The starting design is a nanobody (VHH) set against the DHFR domain of the bifunctional dihydrofolate reductase-thymidylate synthase of Paramecium tetraurelia. All structures and changes in binding described here are computed predictions, not measurements.

Target sequence: TFSMVLAMTLNGGIGYQNRLPWKLKEDLQRFKKITTGGIVIMGRKTFESMNSKPLPNRVNVVISKNMKSSNEVQVFPRIEDALQFYNTSHQKLYLIGGKRIFEEGLATDKCSDVHLTRIGVETKCDVYLNKNIFSTFQVNKTSQTKSENGINYDYQHLIN

Starting nanobody: AVQLQASGGGFVQPGGSLRLSCAASGFTFIFSETGWFRQAPGKEREFVSSIYEGNGYTNYADSVKGRFTISRDNSKNTVYLQMNSLRAEDTATYYCAKEIFFSQYMPITYWGQGTQVTVSS

Backbone model:
């Protein structure tokens, strides 16, 4: 199984021009805290948005048919290939984006939980998930509402 | 790449005013934060003020609230720091910085060169 970690607006927005349409320092630190020591799985566009640099202190996995593995990054053509390769690992697996990776991951029925940041503004986005994409998950925990730079947000842990 | 040019420093008497400018060139992104930091001799660089370009929200260090005002001129891609009621303790090299969450997981900070502010009788 695997977890997902993402932030999205109330209408499902997750990106603009391959960048975040918000700036929330606490959310970045929370992402780091959740995923450090684990295996992060991402699409090629998400990796390229990180200037093609692996996240430190994590195993970096990219899903792509055209990219080659290196000492720093493991590459698989499909999510299922990565899941099989790491099926005996003690490290937790996290899907971290983008849209295709989240959608394909949910289609596997192997997502156990979601660490969701709910961004409480509608802001300009050009990449969206269905706003009800996690409707079959149960809310395990919701944080207090937080604010940074005039943007309200909270965290939800969703379980399958 | 983003380049930042800080200017407007100088010598001023206590109680005086200066306006610093931070002009940006190169890539721009409407969901970035531009801010001012300062470093006095023998001290660590400290936050002064910032403005979030996405909604205009401003932040101030407690030590400058009520005396400094940050603002932005969208047409000139420039952020200003109006510094009033200056004190000797405000003496420092002032740096502007722009921070972009370039990816979901990696911020990038661009720094300008400093401009000196000296407040003395």
């Amino acid at each position: 199984t695997f977890s997902m970690v993402l932030a999205m607006t109330l209408n499902g927005g997750i990106g603009y021009q391959n960048r975040l349409p918000w700036k929330l320092k606490e959310d970045l630190q929370r992402f780091k805290k959740i995923t450090t020591g684990g295996i992060v799985i991402m699409g090629r566009k998400t990796f390229e948005s990180m200037n093609s640099k692996p996240l430190p202190n994590r195993v970096n996995v990219v899903i792509s048919k055209n990219m080659k593995s290196s000492n720093e990054v493991q590459v698989f053509p499909r999510i299922e290939d990565a899941l099989q390769f790491y099926n005996t690992s003690h490290q937790k697996l996290y899907l971290i984006g983008g849209k295709r990776i989240f959608e394909e991951g949910l289609a596997t029925d192997k997502c156990s939980d979601v660490h969701l940041t709910r961004i409480g503004v509608e802001t300009k986005c050009d990449v969206y998930l269905n706003k009800n994409i996690f409707s079959t998950f149960q809310v395990n925990k919701t944080s207090q509402t937080k604010s940074e730079n005039g943007i309200n947000y909270d965290y939800q842990h969703l379980i399958n | 790449a983003v380049q930042l040019q800080a200017s407007g420093g100088g010598f001023v008497q206590p109680g005086g005013s200066l306006r610093l400018s931070c002009a940006a060139s190169g890539f721009t992104f409407i969901f970035s934060e531009t801010g001012w930091f300062r470093q006095a001799p023998g001290k660590e660089r400290e936050f002064v003020s910032s403005i979030y370009e996405g909604n205009g929200y401003t932040n101030y260090a407690d030590s400058v609230k009520g005396r400094f005002t940050i603002s932005r001129d969208n047409s000139k891609n420039t952020v200003y720091l109006q510094m009033n009621s200056l004190r000797a303790e405000d003496t420092a090299t002032y740096y502007c910085a722009k921070e972009i969450f370039f990816s979901q997981y990696m911020p990038i900070t661009y720094w300008g060169q400093g401009t000196q502010v000296t407040v003395s009788s």

Numbering is sequential along each chain, with no antibody scheme. In CDR1, Phe27, Phe29 and Phe31 cover a target loop containing Tyr16, Arg19, Leu20 and Pro21. CDR2 rests on a second target loop, around Asn149. CDR3 reaches the target's helices, with Phe101 against target Leu28 and Tyr105 against target Phe31 and Met50. The binder's Glu33 and Glu99 form salt bridges with target Lys23. Each step edits the baseline, meaning the best design so far.

Step 1, Phe31Asp + Glu33Thr in CDR1, is predicted to be very damaging. Binder Phe31 lies against target Tyr16, Pro21 and Lys124, while Glu33 pairs with target Lys23 and hydrogen-bonds to Asn149. The variant cannot be placed reliably, so its contacts are unknown. Trading a ring for a small acid plausibly costs packing, and threonine cannot keep the salt bridge.

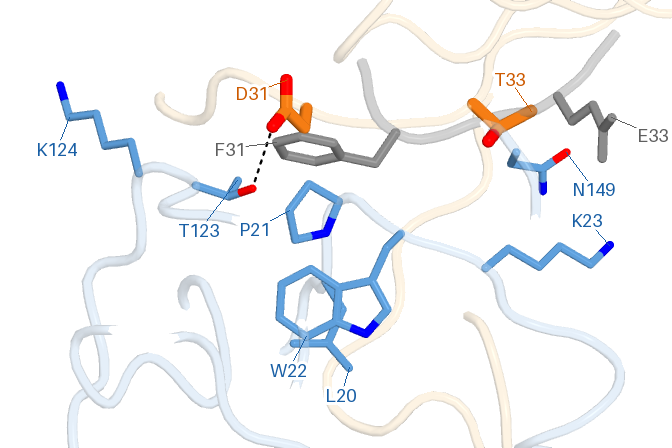
Phe31Asp + Glu33Thr beside target Pro21, Lys23, Lys124 and Asn149, with old side chains gray, new ones orange and target residues blue. In every panel, a dashed line is a polar contact in that particular model; the text counts only contacts that most of the models share.

Step 2 combines Glu33Thr + Gln104Arg and ranks worse than the baseline. It removes the same salt bridge and puts a longer, positive side chain in CDR3, where glutamine rests on target Leu20. The new pose is uncertain, and neither edit can be blamed alone.

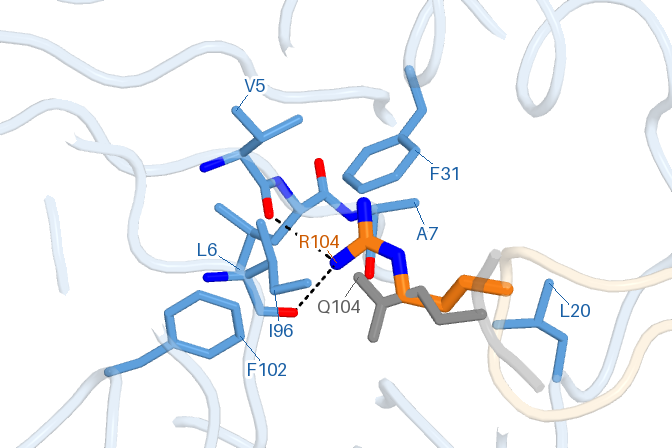
Gln104Arg with target Leu20, Phe31 and Ile96.

In step 3, Phe101Trp + Phe102Ile in CDR3 gives a poorer predicted binder. Phe101 nestles among target Leu20, Lys23, Leu24, Lys25 and Leu28, and binder Phe102 leans on target Arg19. Tryptophan may be too bulky for the site around position 101, though there is no dependable pose to confirm this.

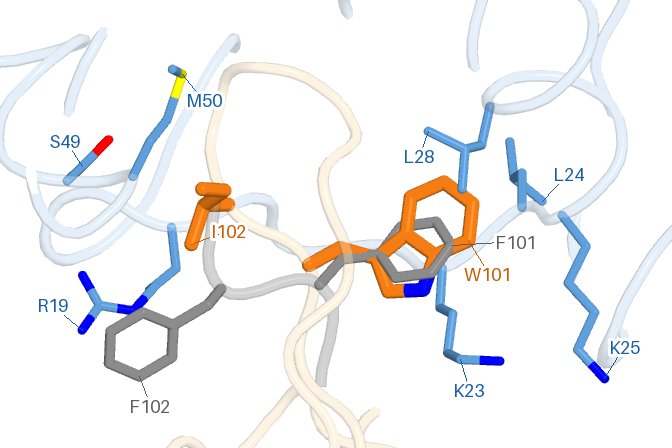
Phe101Trp + Phe102Ile near target Arg19, Lys23, Lys25 and Leu28.

Step 4, Glu53Ser + Phe102Ile, ranks better and becomes the baseline. Position 53 in CDR2 makes no lasting target contact with either side chain. Ile102 gives up the ring's packing on target Arg19 and only grazes Asn18, Arg19, Leu20 and Ser49. Nearby, binder Ile100 now packs against target Arg19, and Phe101 gains a backbone-to-backbone hydrogen bond with target Leu20. The smaller residue may let CDR3 settle differently, but removing the charge at 53 could also contribute.

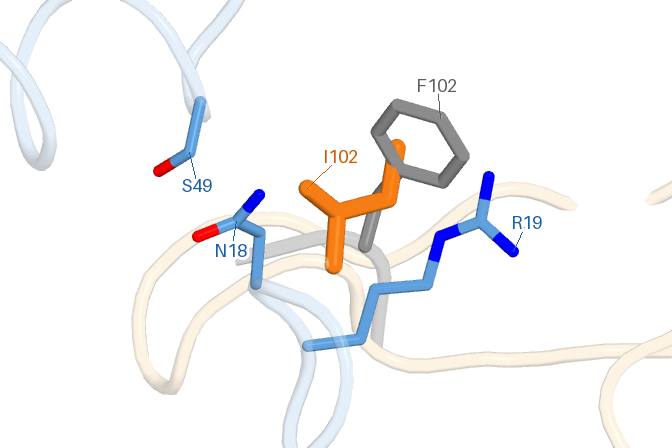
Phe102Ile beside target Asn18, Arg19 and Ser49.

Step 5 makes Tyr57Phe + Gln104Arg, which is predicted to be very harmful. Tyr57 in CDR2 lies on target Asn149 and Gly150, and Gln104 now just brushes target Leu20, Leu28, Phe31 and Ile96. A charge may be hard to accommodate among those nonpolar residues with CDR3 in its present shape, although the variant's placement is unresolved.

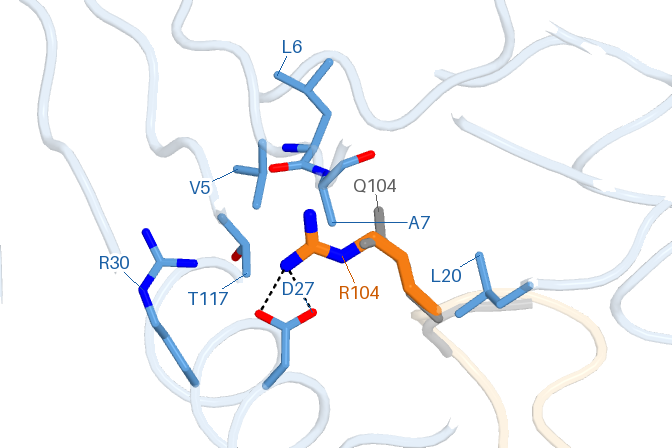
Gln104Arg with target Ala7, Leu20, Asp27 and Arg30.

With Phe101Trp + Gln104Arg, step 6 ranks far worse. In the baseline, Phe101 supplies both its backbone bond to target Leu20 and broad side-chain packing, while Gln104 makes only glancing contact. Enlarging both may crowd CDR3 out of position, but no trustworthy structure shows where it goes.

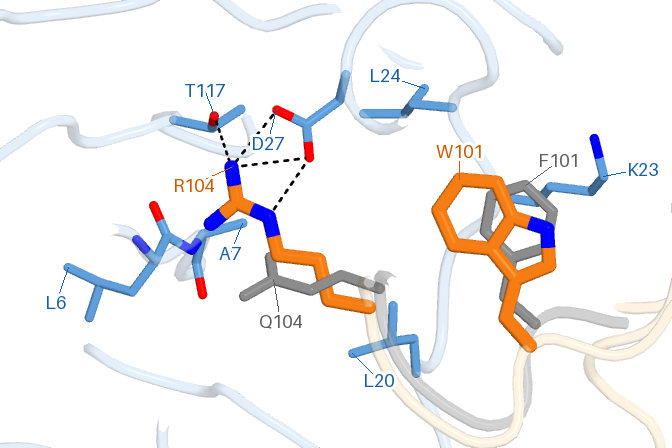
Phe101Trp + Gln104Arg near target Leu20, Lys23, Leu24 and Asp27.

Step 7, Glu33Thr + Phe101Trp, yields a much poorer predicted binder, leaving the step 4 design as the baseline. Both original residues touch target Lys23, Glu33 through its salt bridge and Phe101 through packing. Disturbing them together may loosen the hold on that lysine, though the new contacts cannot be read with confidence.

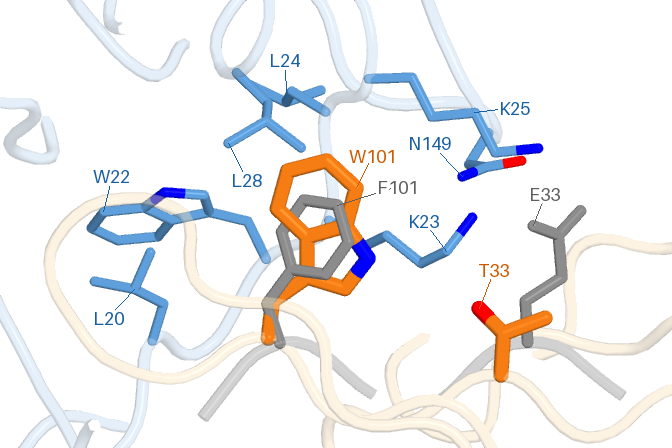
Glu33Thr + Phe101Trp around target Lys23, Leu28 and Asn149.

Step 8, Tyr57Phe + Gln104Arg + Pro107Leu, is predicted to be advantageous, and all three edits are carried forward. Phe57 keeps the packing on target Asn149 and Gly150. Arg104 lies along target Leu20 and hydrogen-bonds to the backbone of Ile14, which gives its charged tip a polar partner. In CDR3, Pro107 touches target Leu28, whereas Leu107 packs against target Lys23 and Lys25, whose long hydrocarbon stems suit a leucine.

Elsewhere, binder Glu99 meets target Lys25, Ser103 meets target Met50, and the Ile102 backbone bonds to target Arg19. Ile100 leaves that arginine, and Phe101 loses its bond to target Leu20 and its contact with Lys25. Only Pro107Leu separates this variant from step 5, so it accounts for the reversal in this combination. Removing the rigid proline may free the loop to seat the arginine.

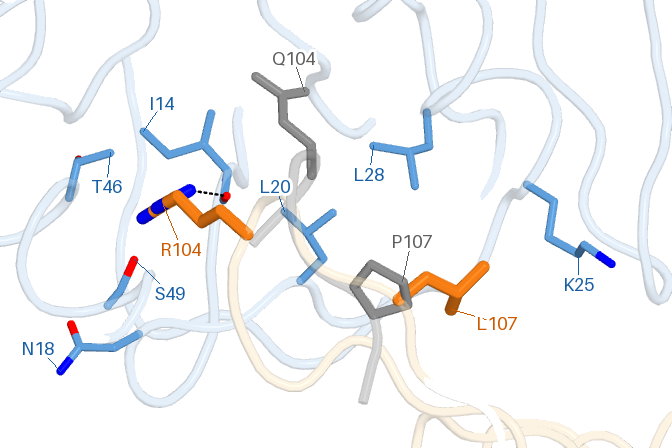
Gln104Arg + Pro107Leu with target Ile14, Leu20, Lys25 and Leu28.

Step 9 applies Phe29Ser + Phe57Tyr + Arg104Gln and ranks worse. Phe29 in CDR1 covers target Tyr16, Arg19 and Leu20, while the small, polar serine holds no steady contact. Gln104 still touches target Leu20 but lacks the bond to Ile14, and Tyr57 packs as phenylalanine does. Binder Phe31 gains target Trp22 and Tyr105 gains target Leu55, but Glu99 loses target Lys25 and Ile102 its bond to target Arg19. The losses at 29 and 104 are likely causes, though they cannot be separated.

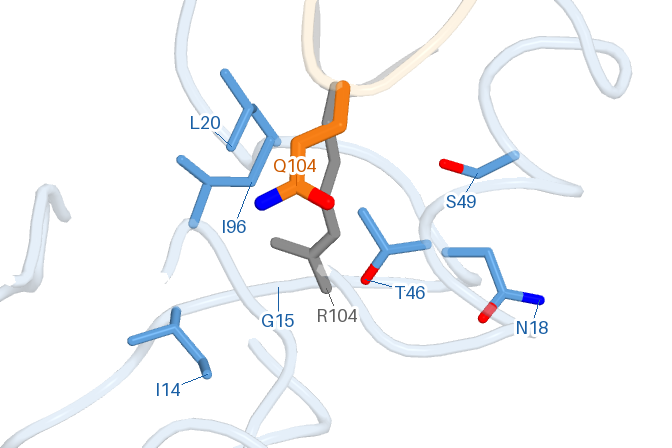
Arg104Gln beside target Ile14, Leu20 and Ser49.

In step 10, Glu33Thr + Ile108Thr is predicted to be helpful and sets a new baseline. Thr33 hydrogen-bonds to target Lys23, replacing glutamate's packing and salt bridge there and dropping its bond to target Asn149. Position 108 in CDR3 has no stable target contact before or after. Binder Phe31 picks up target Trp22, Tyr52 bonds to the backbone of target Lys23, and Arg104 makes a backbone-to-backbone bond with target Ser49. Asn59 loses its bond to target Asn149, and Tyr105 parts from target Ile96. Evidently the model can do without the salt bridge at 33 here, so Glu33Thr's earlier results may reflect its partner edits or the older CDR3.

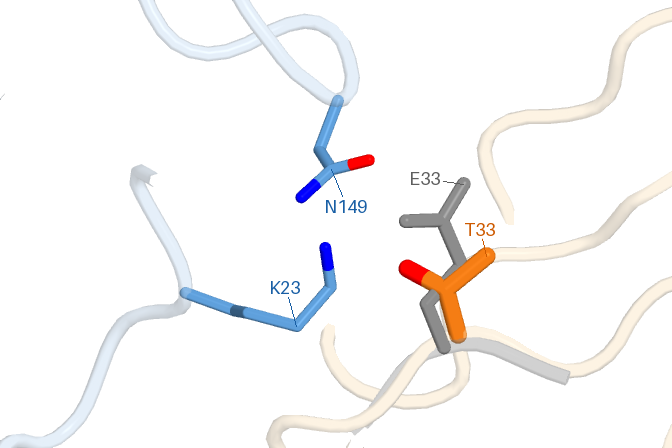
Glu33Thr with target Lys23 and Asn149.

Step 11, Phe101Trp + Met106Glu, is predicted to be severely damaging. Phe101 now sits against target Lys23 and Leu28, and Met106, also in CDR3, has no persistent contact. Extra bulk at 101 or a new charge at 106 could be responsible, but the model settles on no clear arrangement.

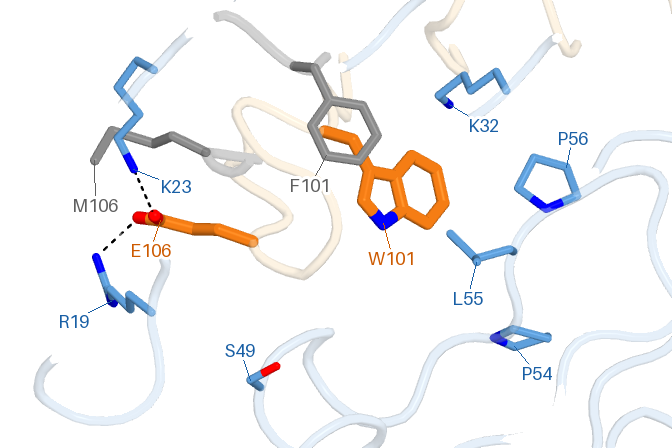
Phe101Trp + Met106Glu near target Lys23, Lys32 and Leu55, with the old binder laid onto the new pose.

Phe29Ser + Phe101Trp, in step 12, ranks far worse. It removes the ring covering target Tyr16, Arg19 and Leu20 and enlarges the one against target Lys23 and Leu28. CDR1 and CDR3 may both lose their footing, although the resulting pose is too doubtful to tell.

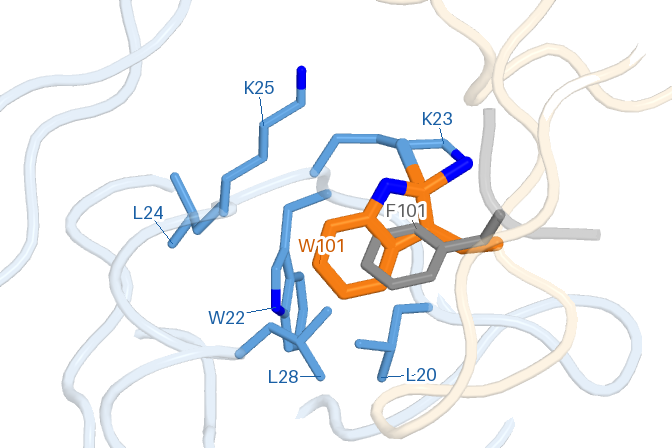
Phe101Trp among target Leu20, Lys23, Lys25 and Leu28.

Step 13 introduces Phe31Trp + Thr33Tyr and produces a far poorer predicted binder. Binder Phe31 fits against target Tyr16, Pro21 and Trp22, with Thr33 bonded to target Lys23. Larger side chains may overfill this stretch of the interface, but no reliable contacts are available to check.

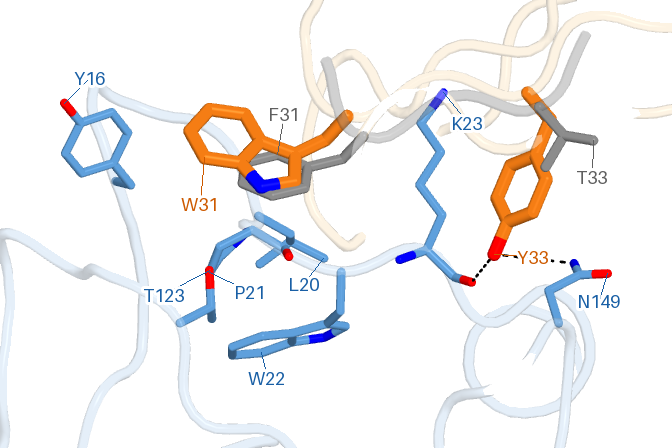
Phe31Trp + Thr33Tyr beside target Tyr16, Pro21, Trp22 and Lys23.

Step 14, Phe31Tyr + Phe57Tyr, is predicted to be tolerated, ranking about level with the baseline, which stays in place. Tyr31 keeps target Pro21 and Trp22 and exchanges packing on Tyr16 for a hydrogen bond to Thr123. Tyr57 retains target Asn149 and Gly150. Binder Glu99 stops packing on target Lys25, and Arg104 on target Leu20. The new bond may roughly offset these losses.

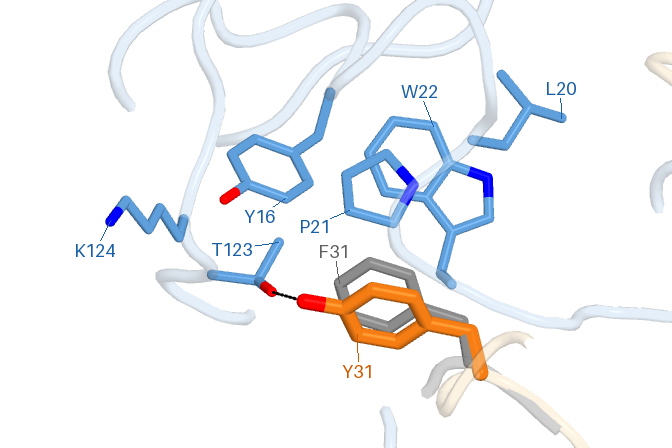
Phe31Tyr with target Tyr16, Pro21, Trp22 and Thr123.

The best design overall is the one from step 10, carrying Glu33Thr + Glu53Ser + Tyr57Phe + Phe102Ile + Gln104Arg + Pro107Leu + Ile108Thr. It ranks far better than the start, and its interface is predicted with moderate confidence.

Final nanobody: AVQLQASGGGFVQPGGSLRLSCAASGFTFIFSTTGWFRQAPGKEREFVSSIYSGNGFTNYADSVKGRFTISRDNSKNTVYLQMNSLRAEDTATYYCAKEIFISRYMLTTYWGQGTQVTVSS

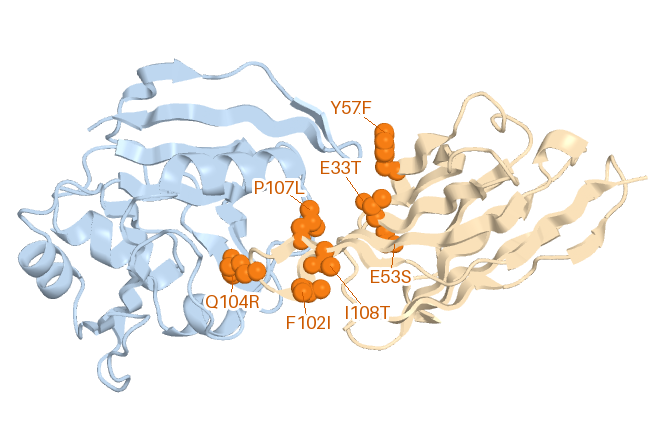
The whole final complex, with the target pale blue, the binder pale orange and side chains that differ from the start as orange spheres.

For this target, the predictions favor aromatic cover of the loop from Tyr16 to Trp22, supplied by binder Phe27, Phe29 and Phe31, with tyrosine also tolerated at 31. The target loop around Asn149 takes binder Tyr52, Asn55 and either phenylalanine or tyrosine at 57. Target Lys23 and Lys25 suit an acid at binder 99 and a leucine at 107, and a small hydrogen-bonding threonine can serve at 33. Binder Phe101 and Tyr105 carry nonpolar contact with the helices. Arginine at 104, able to reach the target backbone, is favored only in designs that also have Leu107. Ile102 with Ser53, and Thr33 with Thr108, are supported as pairs.

The predictions disfavor combinations that put small polar residues at binder 29 or 31, enlarge 31 and 33 together, or place Arg104 alongside Pro107. Every variant with Trp101 also ranks worse, so although that edit never appears alone, phenylalanine is the better supported choice there.